Interviewer: What is the target?

Designer: A GAF domain-containing protein from Comamonadaceae, possibly just one domain of it. The site is mostly loop, with a little helix and strand.

Interviewer: The target sequence is MPIPRSLEGLTATVQTDGAAAAIRYLNDGVAHRFTGLYLLENGVMRNLLLYDKAGEIRPTYLAEVPLETSFCQFVLRDGVFTTSDSALDSRLDGHPYQGVMVSYHGVPWQTSNGEIGGTLCHFDLLPLDISDTEFALLQMAAQLLPAHLPAYPAA

The starting design, a 91-residue helical minibinder, is MSPSERAVEIIEKKAERLKRALEEGASEREIRVAAEILGHAAYNLRKHFPPEIAEELFEIGERLLEEGVSSEELRELAERALRLMEEVRRA

This is the structural model for those sequences.
């Protein structure tokens, strides 16, 4: 078995192999097909990093999505958003991605200035839960990763 | 609302979105996104329906996700999904 998953392991991965490797590291601990980091820019969520466990052609809508039609809006509004099955989640009735993005577990990340940068999330087209331990690791990653993003000069 | 009723509404709204995009002459990207959304919803929600309906939703979803599907066929697939949901509501 690999070394137990920890902030120390995540930090070492980022420092040695960079942010994309860290996204993969996070994904290895969950069943979710995707782990992604998104930037909020002019009302649009733009994907900066994505790990796809299946390695297949990703849906077109994962690259950019308007904030108001994404689940990211709830992450940024409430500080976290999770659903294990959006098709059963009445909070999402009428939402364009209900039943498409089936599981979603997302946290916000901040720029070096402390402003909202975007979201970091695990998601899948299948219903899935996340353990408290892995969700906590995702939250810690959201604090760590911004300093290592090549698109951010303040890093 | 029950899970099955919610699933019907989800598919209907996404099928209507694709039809509107086609009717209004939306960009190629917007049409592809609408088709992908309907295709994944049809595939993902199959478990909420009887086997015969689930099989048709699978076929609709797979075709929507293929490359090179014409605008006319996309419209036909959306209309087929809507008729299927109408059948479910009448049962």
């Amino acid at each position: 078995m690999p070394i137990p998953r920890s902030l120390e392991g995540l930090t070492a991965t980022v420092q040695t192999d960079g942010a994309a490797a860290a996204i993969r590291y996070l994904n290895d601990g969950v069943a979710h097909r995707f782990t992604g980091l998104y930037l909020l820019e002019n009302g649009v969520m733009r994907n900066l990093l994505l790990y796809d466990k299946a390695g297949e052609i990703r849906p077109t809508y994962l690259a950019e999505v308007p904030l108001e039609t994404s689940f990211c809006q709830f992450v940024l509004r409430d500080g976290v958003f999770t659903t294990s099955d959006s098709a059963l989640d009445s909070r999402l009735d009428g939402h364009p991605y209900q039943g498409v993005m089936v599981s979603y577990h997302g946290v916000p990340w901040q720029t070096s200035n402390g402003e909202i940068g975007g979201t970091l999330c695990h998601f899948d087209l299948l219903p899935l839960d996340i353990s408290d331990t892995e969700f906590a690791l995702l939250q810690m990653a959201a604090q760590l990763l911004p300093a290592h993003l090549p698109a951010y000069p303040a890093a | 609302m029950s899970p099955s009723e919610r699933a019907v509404e989800i598919i209907e709204k996404k099928a209507e979105r694709l039809k509107r995009a086609l009717e209004e002459g939306a960009s190629e990207r917007e049409i592809r996104v609408a088709a992908e959304i309907l295709g994944h919803a049809a595939y993902n929600l199959r478990k909420h329906f009887p086997p015969e309906i689930a099989e048709e939703l699978f076929e609709i979803g797979e075709r929507l996700l293929e490359e090179g599907v014409s605008s006319e066929e996309l419209r036909e697939l959306a209309e087929r999904a809507l008729r299927l949901m109408e059948e479910v509501r009448r049962a």

How do they meet?

Designer: The binder's first helix lies along the target from A87 to V100, while its second reaches P59, T60, Y61 and V102. Every structure here is computed, and every verdict on binding is a prediction from a modelled interface, with nothing measured. Each round is compared with the parent, the best design so far.

Interviewer: Binder L65, in helix 3, has no lasting contact with the target. After L65->A, does the binder bind more or less avidly?

Designer: More avidly, the predictions suggest, so this becomes the parent. A65 grazes target I57, R58 and T60. Binder E66 now rests against I57, and R29 hydrogen-bonds to the T60 backbone. Binder P3 and H40 lose contact with target L88 and L125 respectively, and N44 loses its bond to the target's V100 backbone. The smaller side chain may let the binder settle closer to the I57 loop.

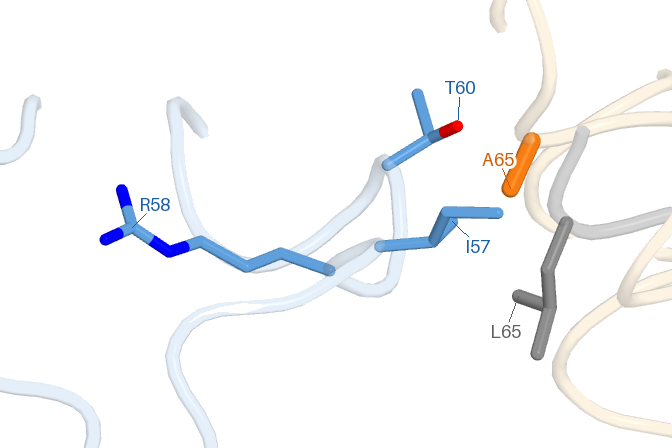
L65->A near target I57, R58 and T60, with the old binder laid onto the new pose, the old side chain gray, the new one orange and target residues blue. The close-ups each come from a single predicted structure, whose polar contacts are dashed; the discussion ignores those that don't recur across predictions.

Interviewer: Binder K14, in helix 1, hydrogen-bonds to the backbone of target H95, P96 and Q98. Is K14->L worth it?

Designer: Probably not. Binding is predicted to fall sharply, and the parent stays. The variant has no reliable placement on the target. Lysine's charged tip can donate hydrogen bonds to backbone carbonyls, and leucine has nothing to offer them, which probably explains the loss.

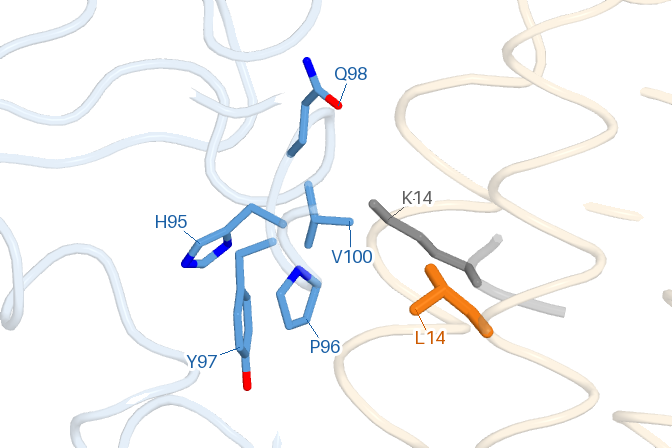
K14->L laid onto the earlier design's pose, with target H95, P96, Y97, Q98 and V100.

Interviewer: Binder I37, in helix 2, sits against target Y61, Y97 and V100. Is I37->Y likely to make the binder stickier?

Designer: No, it is predicted to be far less sticky, and is dropped. Tyrosine keeps those neighbours and adds target T69 and P96, while binder N44 regains its bond to V100. But binder K14 loses its backbone bonds to H95 and P96, and R29 its bond to T60. The ring seems too bulky for this hydrophobic patch, displacing the polar contacts on either side.

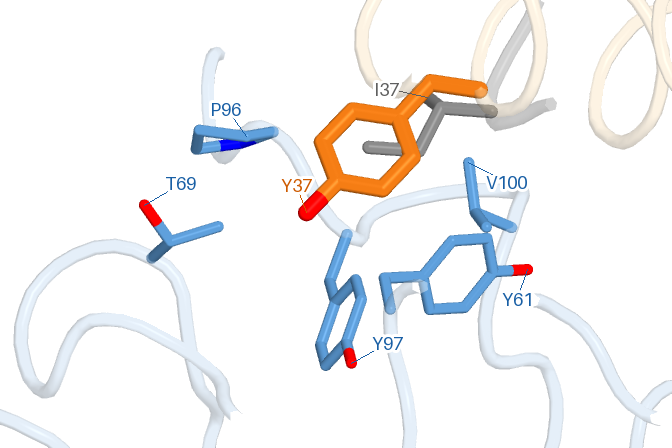
I37->Y with target Y61, T69, P96, Y97 and V100.

Interviewer: Binder K13, in helix 1, only brushes target G94. Is K13->Y an upgrade?

Designer: More of a sidegrade in the predictions, so the parent stands. Tyrosine leans on G94 and hydrogen-bonds to its backbone, and binder N44 bonds to target V100 again. A contact at the rim may do little more than replace one with water.

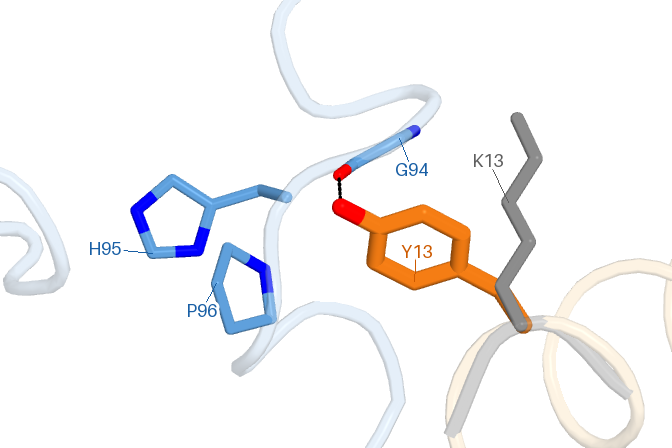
K13->Y beside target G94, H95 and P96.

Interviewer: Binder R6, in helix 1, forms a salt bridge with target D93 and a hydrogen bond to the A87 backbone. After R6->Q, is binding more or less avid?

Designer: Much less avid, by prediction, and the parent is kept. No dependable binding arrangement emerges. Glutamine can donate hydrogen bonds, but it is shorter and neutral, so it presumably cannot replace arginine's pairing with D93.

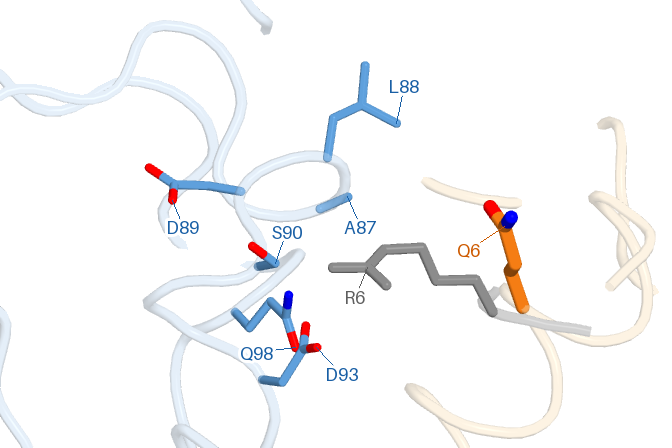
R6->Q laid onto the earlier design's pose, with target A87, L88, D89, S90, D93 and Q98.

Interviewer: What about R6->L, at the same arginine between target A87 and D93? Worth making?

Designer: Probably not, as a large drop in binding is predicted. It is set aside, again without a trustworthy pose. Leucine suits a helix, but supplies neither the charge nor the hydrogen bond that this spot appears to need.

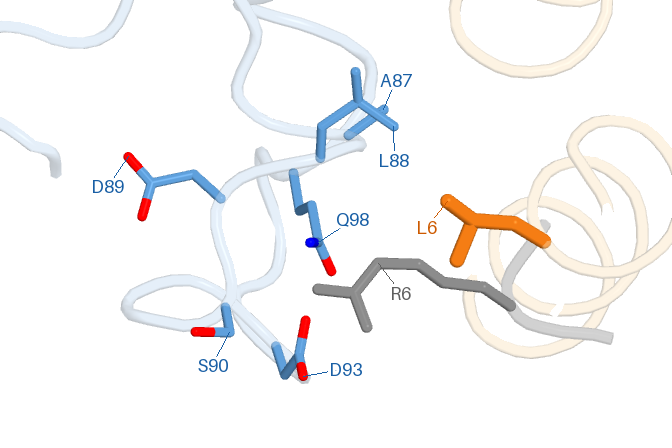
R6->L with target A87, L88, D89, S90, D93 and Q98.

Interviewer: Now R6->H together with L45->T. Binder R6 holds target A87 and D93, and L45, in helix 2, just skims A87. Is the pair likely to make it stickier?

Designer: No, likely far less sticky, so neither is kept. The model cannot place this variant with confidence. Histidine is short and mostly uncharged at neutral pH, which fits the other losses at R6. Threonine might also weaken helix 2, and this round cannot separate the effects.

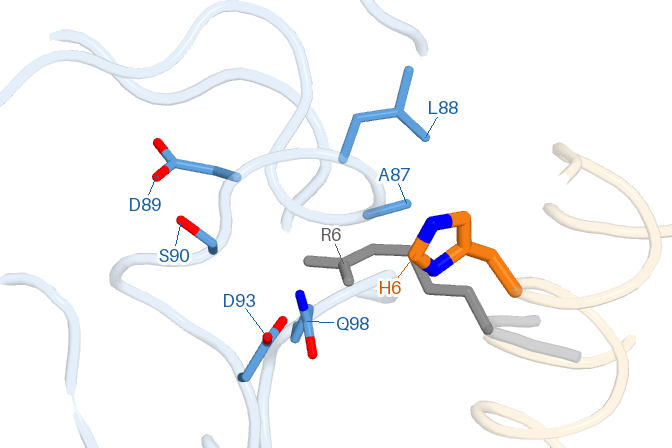
R6->H with target A87, L88, D89, S90, D93 and Q98.

Interviewer: Back to binder K14 and its bonds to the target's H95, P96 and Q98 backbone. Is K14->H an upgrade?

Designer: No, a large predicted downgrade, and the parent remains. Where this variant would sit is uncertain. Polarity alone seems insufficient, since histidine lacks lysine's reach and its flexible, charged tip.

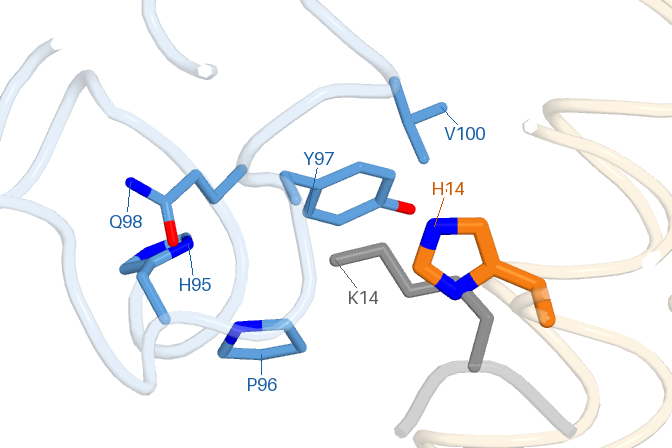
K14->H with target H95, P96, Y97, Q98 and V100.

Interviewer: Binder V8, in helix 1, makes no regular contact with the target. After V8->R, does it bind more or less avidly?

Designer: More avidly, according to the model, and this is the new parent. R8 stays clear of the target too. Binder N44 recovers its bond to the V100 backbone, but that also happens with K13->Y for no gain, so the contacts don't explain the result. Arginine favors a helix more than valine does and might steady the binder.

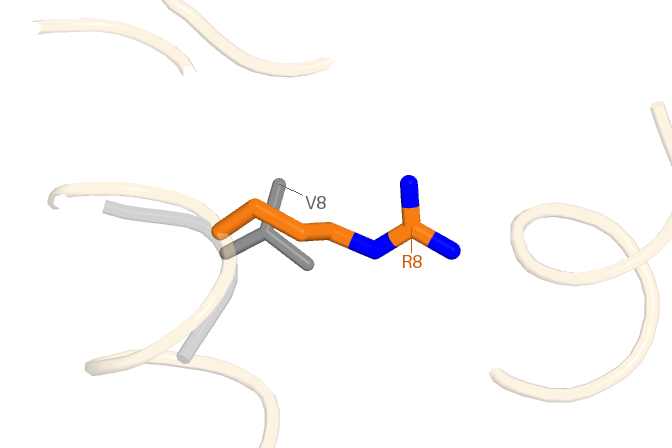
V8->R, with no target residue close enough to be drawn.

Interviewer: Binder E52, in helix 3, is also away from the target. Is E52->D worth it?

Designer: Not for binding, where no change is expected, so it isn't adopted. Aspartate keeps the charge and likewise makes no steady target contact, which probably leaves the interface indifferent.

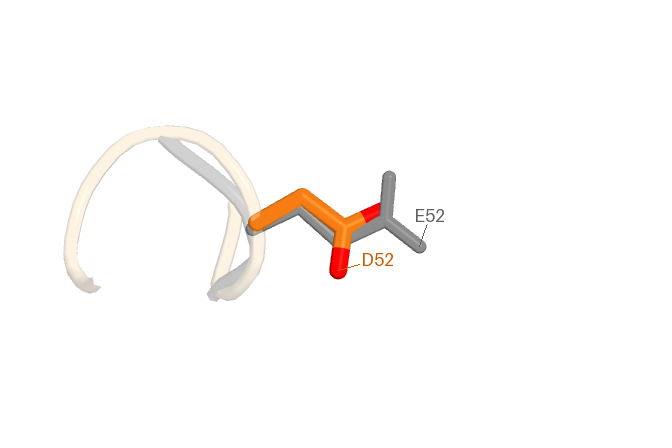
E52->D, with no target residue near enough to show.

Interviewer: Take E28->D with I37->L, both in helix 2. Binder E28 has no steady target partner, while I37 nestles against target Y61, Y97 and V100. Likely stickier?

Designer: No, binding is likely unchanged, and the parent keeps its place. D28 stays off the target. L37 retains isoleucine's partners and adds target P96, and binder H40 now meets V100. Leucine, the same size as isoleucine, seems to fit where tyrosine crowds, though the two mutations could be offsetting each other.

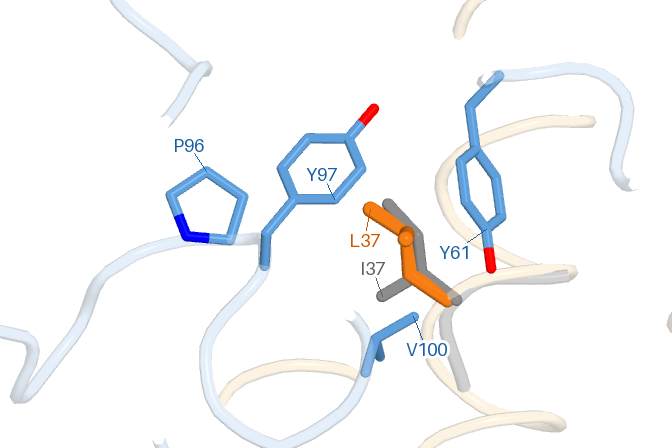
I37->L with target Y61, P96, Y97 and V100.

Interviewer: Binder E36, in helix 2, hydrogen-bonds to both the side chain and backbone of target T60, and lies against T60 and Y61. Is E36->D an upgrade?

Designer: No, a steep downgrade in predicted binding, and it is discarded. D36 loses the T60 bonds and hardly reaches Y61. Binder V33 and I37 lose Y61 as well, and I37 loses V100, although H40 picks it up. The charge is the same, so the likely cause is reach: aspartate is one carbon shorter.

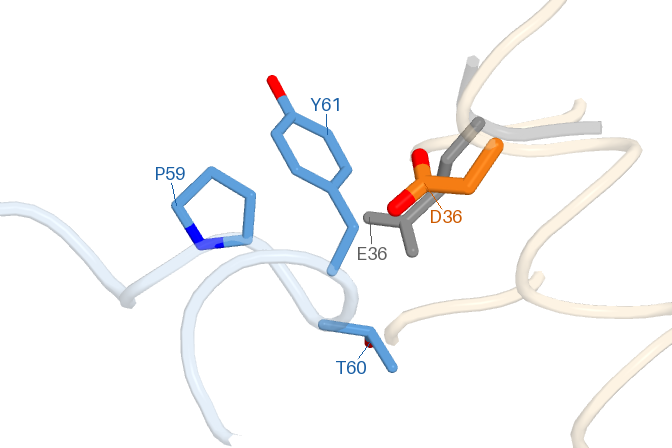
E36->D with target P59, T60 and Y61.

Interviewer: Consider K14->S with E62->V. Binder K14 bonds to the target's H95, P96 and Q98 backbone, and E62, in helix 3, lightly touches target I57. More or less avid?

Designer: Far less avid, the model suggests, so both are left behind. S14 has no lasting target contact, V62 still only grazes I57, and binder R6 loses its bond to the target's A87 backbone. Serine is probably too short to reach the loop. That agrees with the other K14 variants, though V62 may contribute.

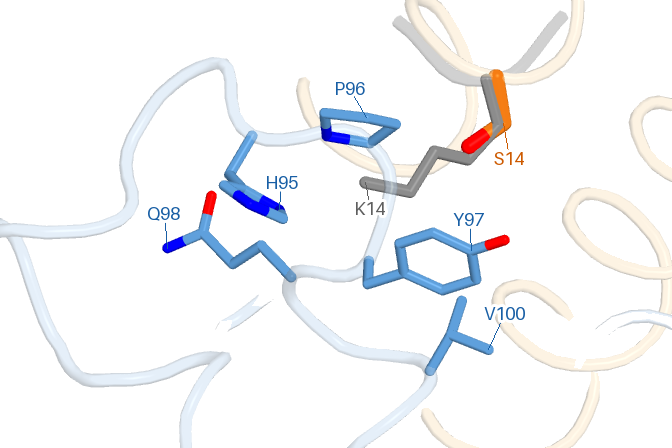
K14->S with target H95, P96, Y97, Q98 and V100.

Interviewer: What about I37->L with G61->A? Binder I37 contacts target Y61, Y97 and V100, and the binder's own G61, in helix 3, has no steady target contact. Worth it?

Designer: Probably, yes. A gain in binding is predicted, and both mutations enter the parent. L37 again adds target P96, binder H40 meets V100, and A61 stays off the target. Alanine may stiffen helix 3, as it favors helices far more than glycine does. The same new contacts bring no gain alongside E28->D, which hints at a role for A61, but neither mutation is tried alone.

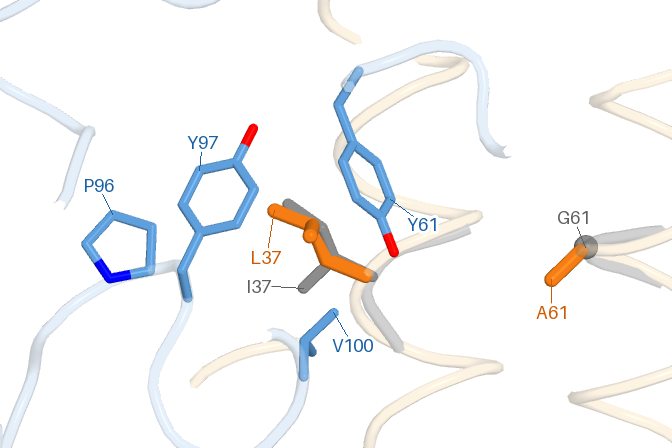
I37->L and G61->A, with target Y61, P96, Y97 and V100.

Interviewer: Now R6->H with A41->Q. Binder R6 pairs with target D93 and the A87 backbone, while A41, in helix 2, just brushes target G99 and V100. Is this likely to be stickier?

Designer: No, the prediction is much less sticky, and the parent is retained. H6 keeps the A87 bond but loses the salt bridge. Q41 presses against G99 and V100 and bonds to the G99 backbone. Binder E36 gains a bond to the target's Y61 backbone, but K14 slips from H95 and P96 toward V100, though it keeps its backbone bond to P96, and N44 loses its V100 bond. The missing charge fits every R6 variant, yet glutamine's bulk could share the blame.

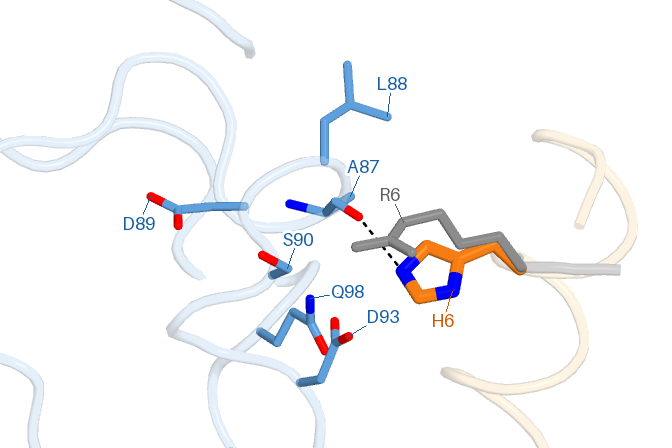
R6->H with target A87, L88, D89, S90, D93 and Q98.

Interviewer: Which design comes out best overall?

Designer: The one carrying L65->A, V8->R, I37->L and G61->A. Its predicted binding is far better than the start's, with a confidently modelled interface. Its sequence is MSPSERAREIIEKKAERLKRALEEGASEREIRVAAELLGHAAYNLRKHFPPEIAEELFEIAERLAEEGVSSEELRELAERALRLMEEVRRA

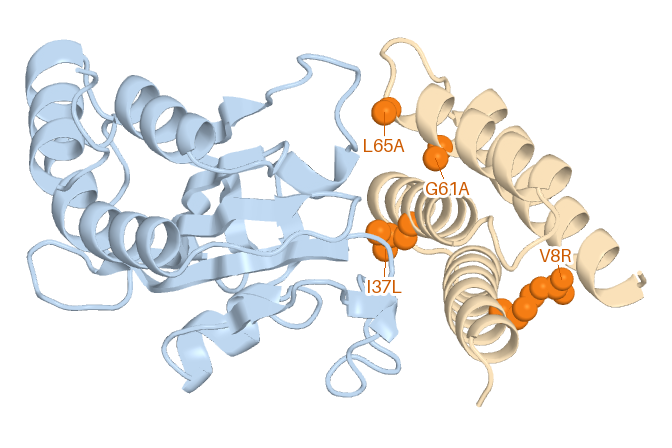
The whole final complex, with the target pale blue, the binder pale orange and side chains that differ from the start as orange spheres.

Interviewer: So what does this target want from a binder?

Designer: The predictions favor long, charged side chains at three binder positions: R6 for target D93 and the A87 backbone, K14 for the backbone of H95, P96 and Q98, and E36 for T60. Between them, they favor leucine or isoleucine at 37, against target Y61, Y97 and V100. Binder I10, R29, V33, H40 and N44 support the interface, but are never varied.

They argue against shortening or neutralizing those charged anchors, and against a ring as bulky as tyrosine at 37, even when it adds contacts. Around that core, they favor a small residue at binder 65, arginine at 8 and, with leucine at 37, alanine at 61, perhaps because these help the helices hold their shape and settle onto the target.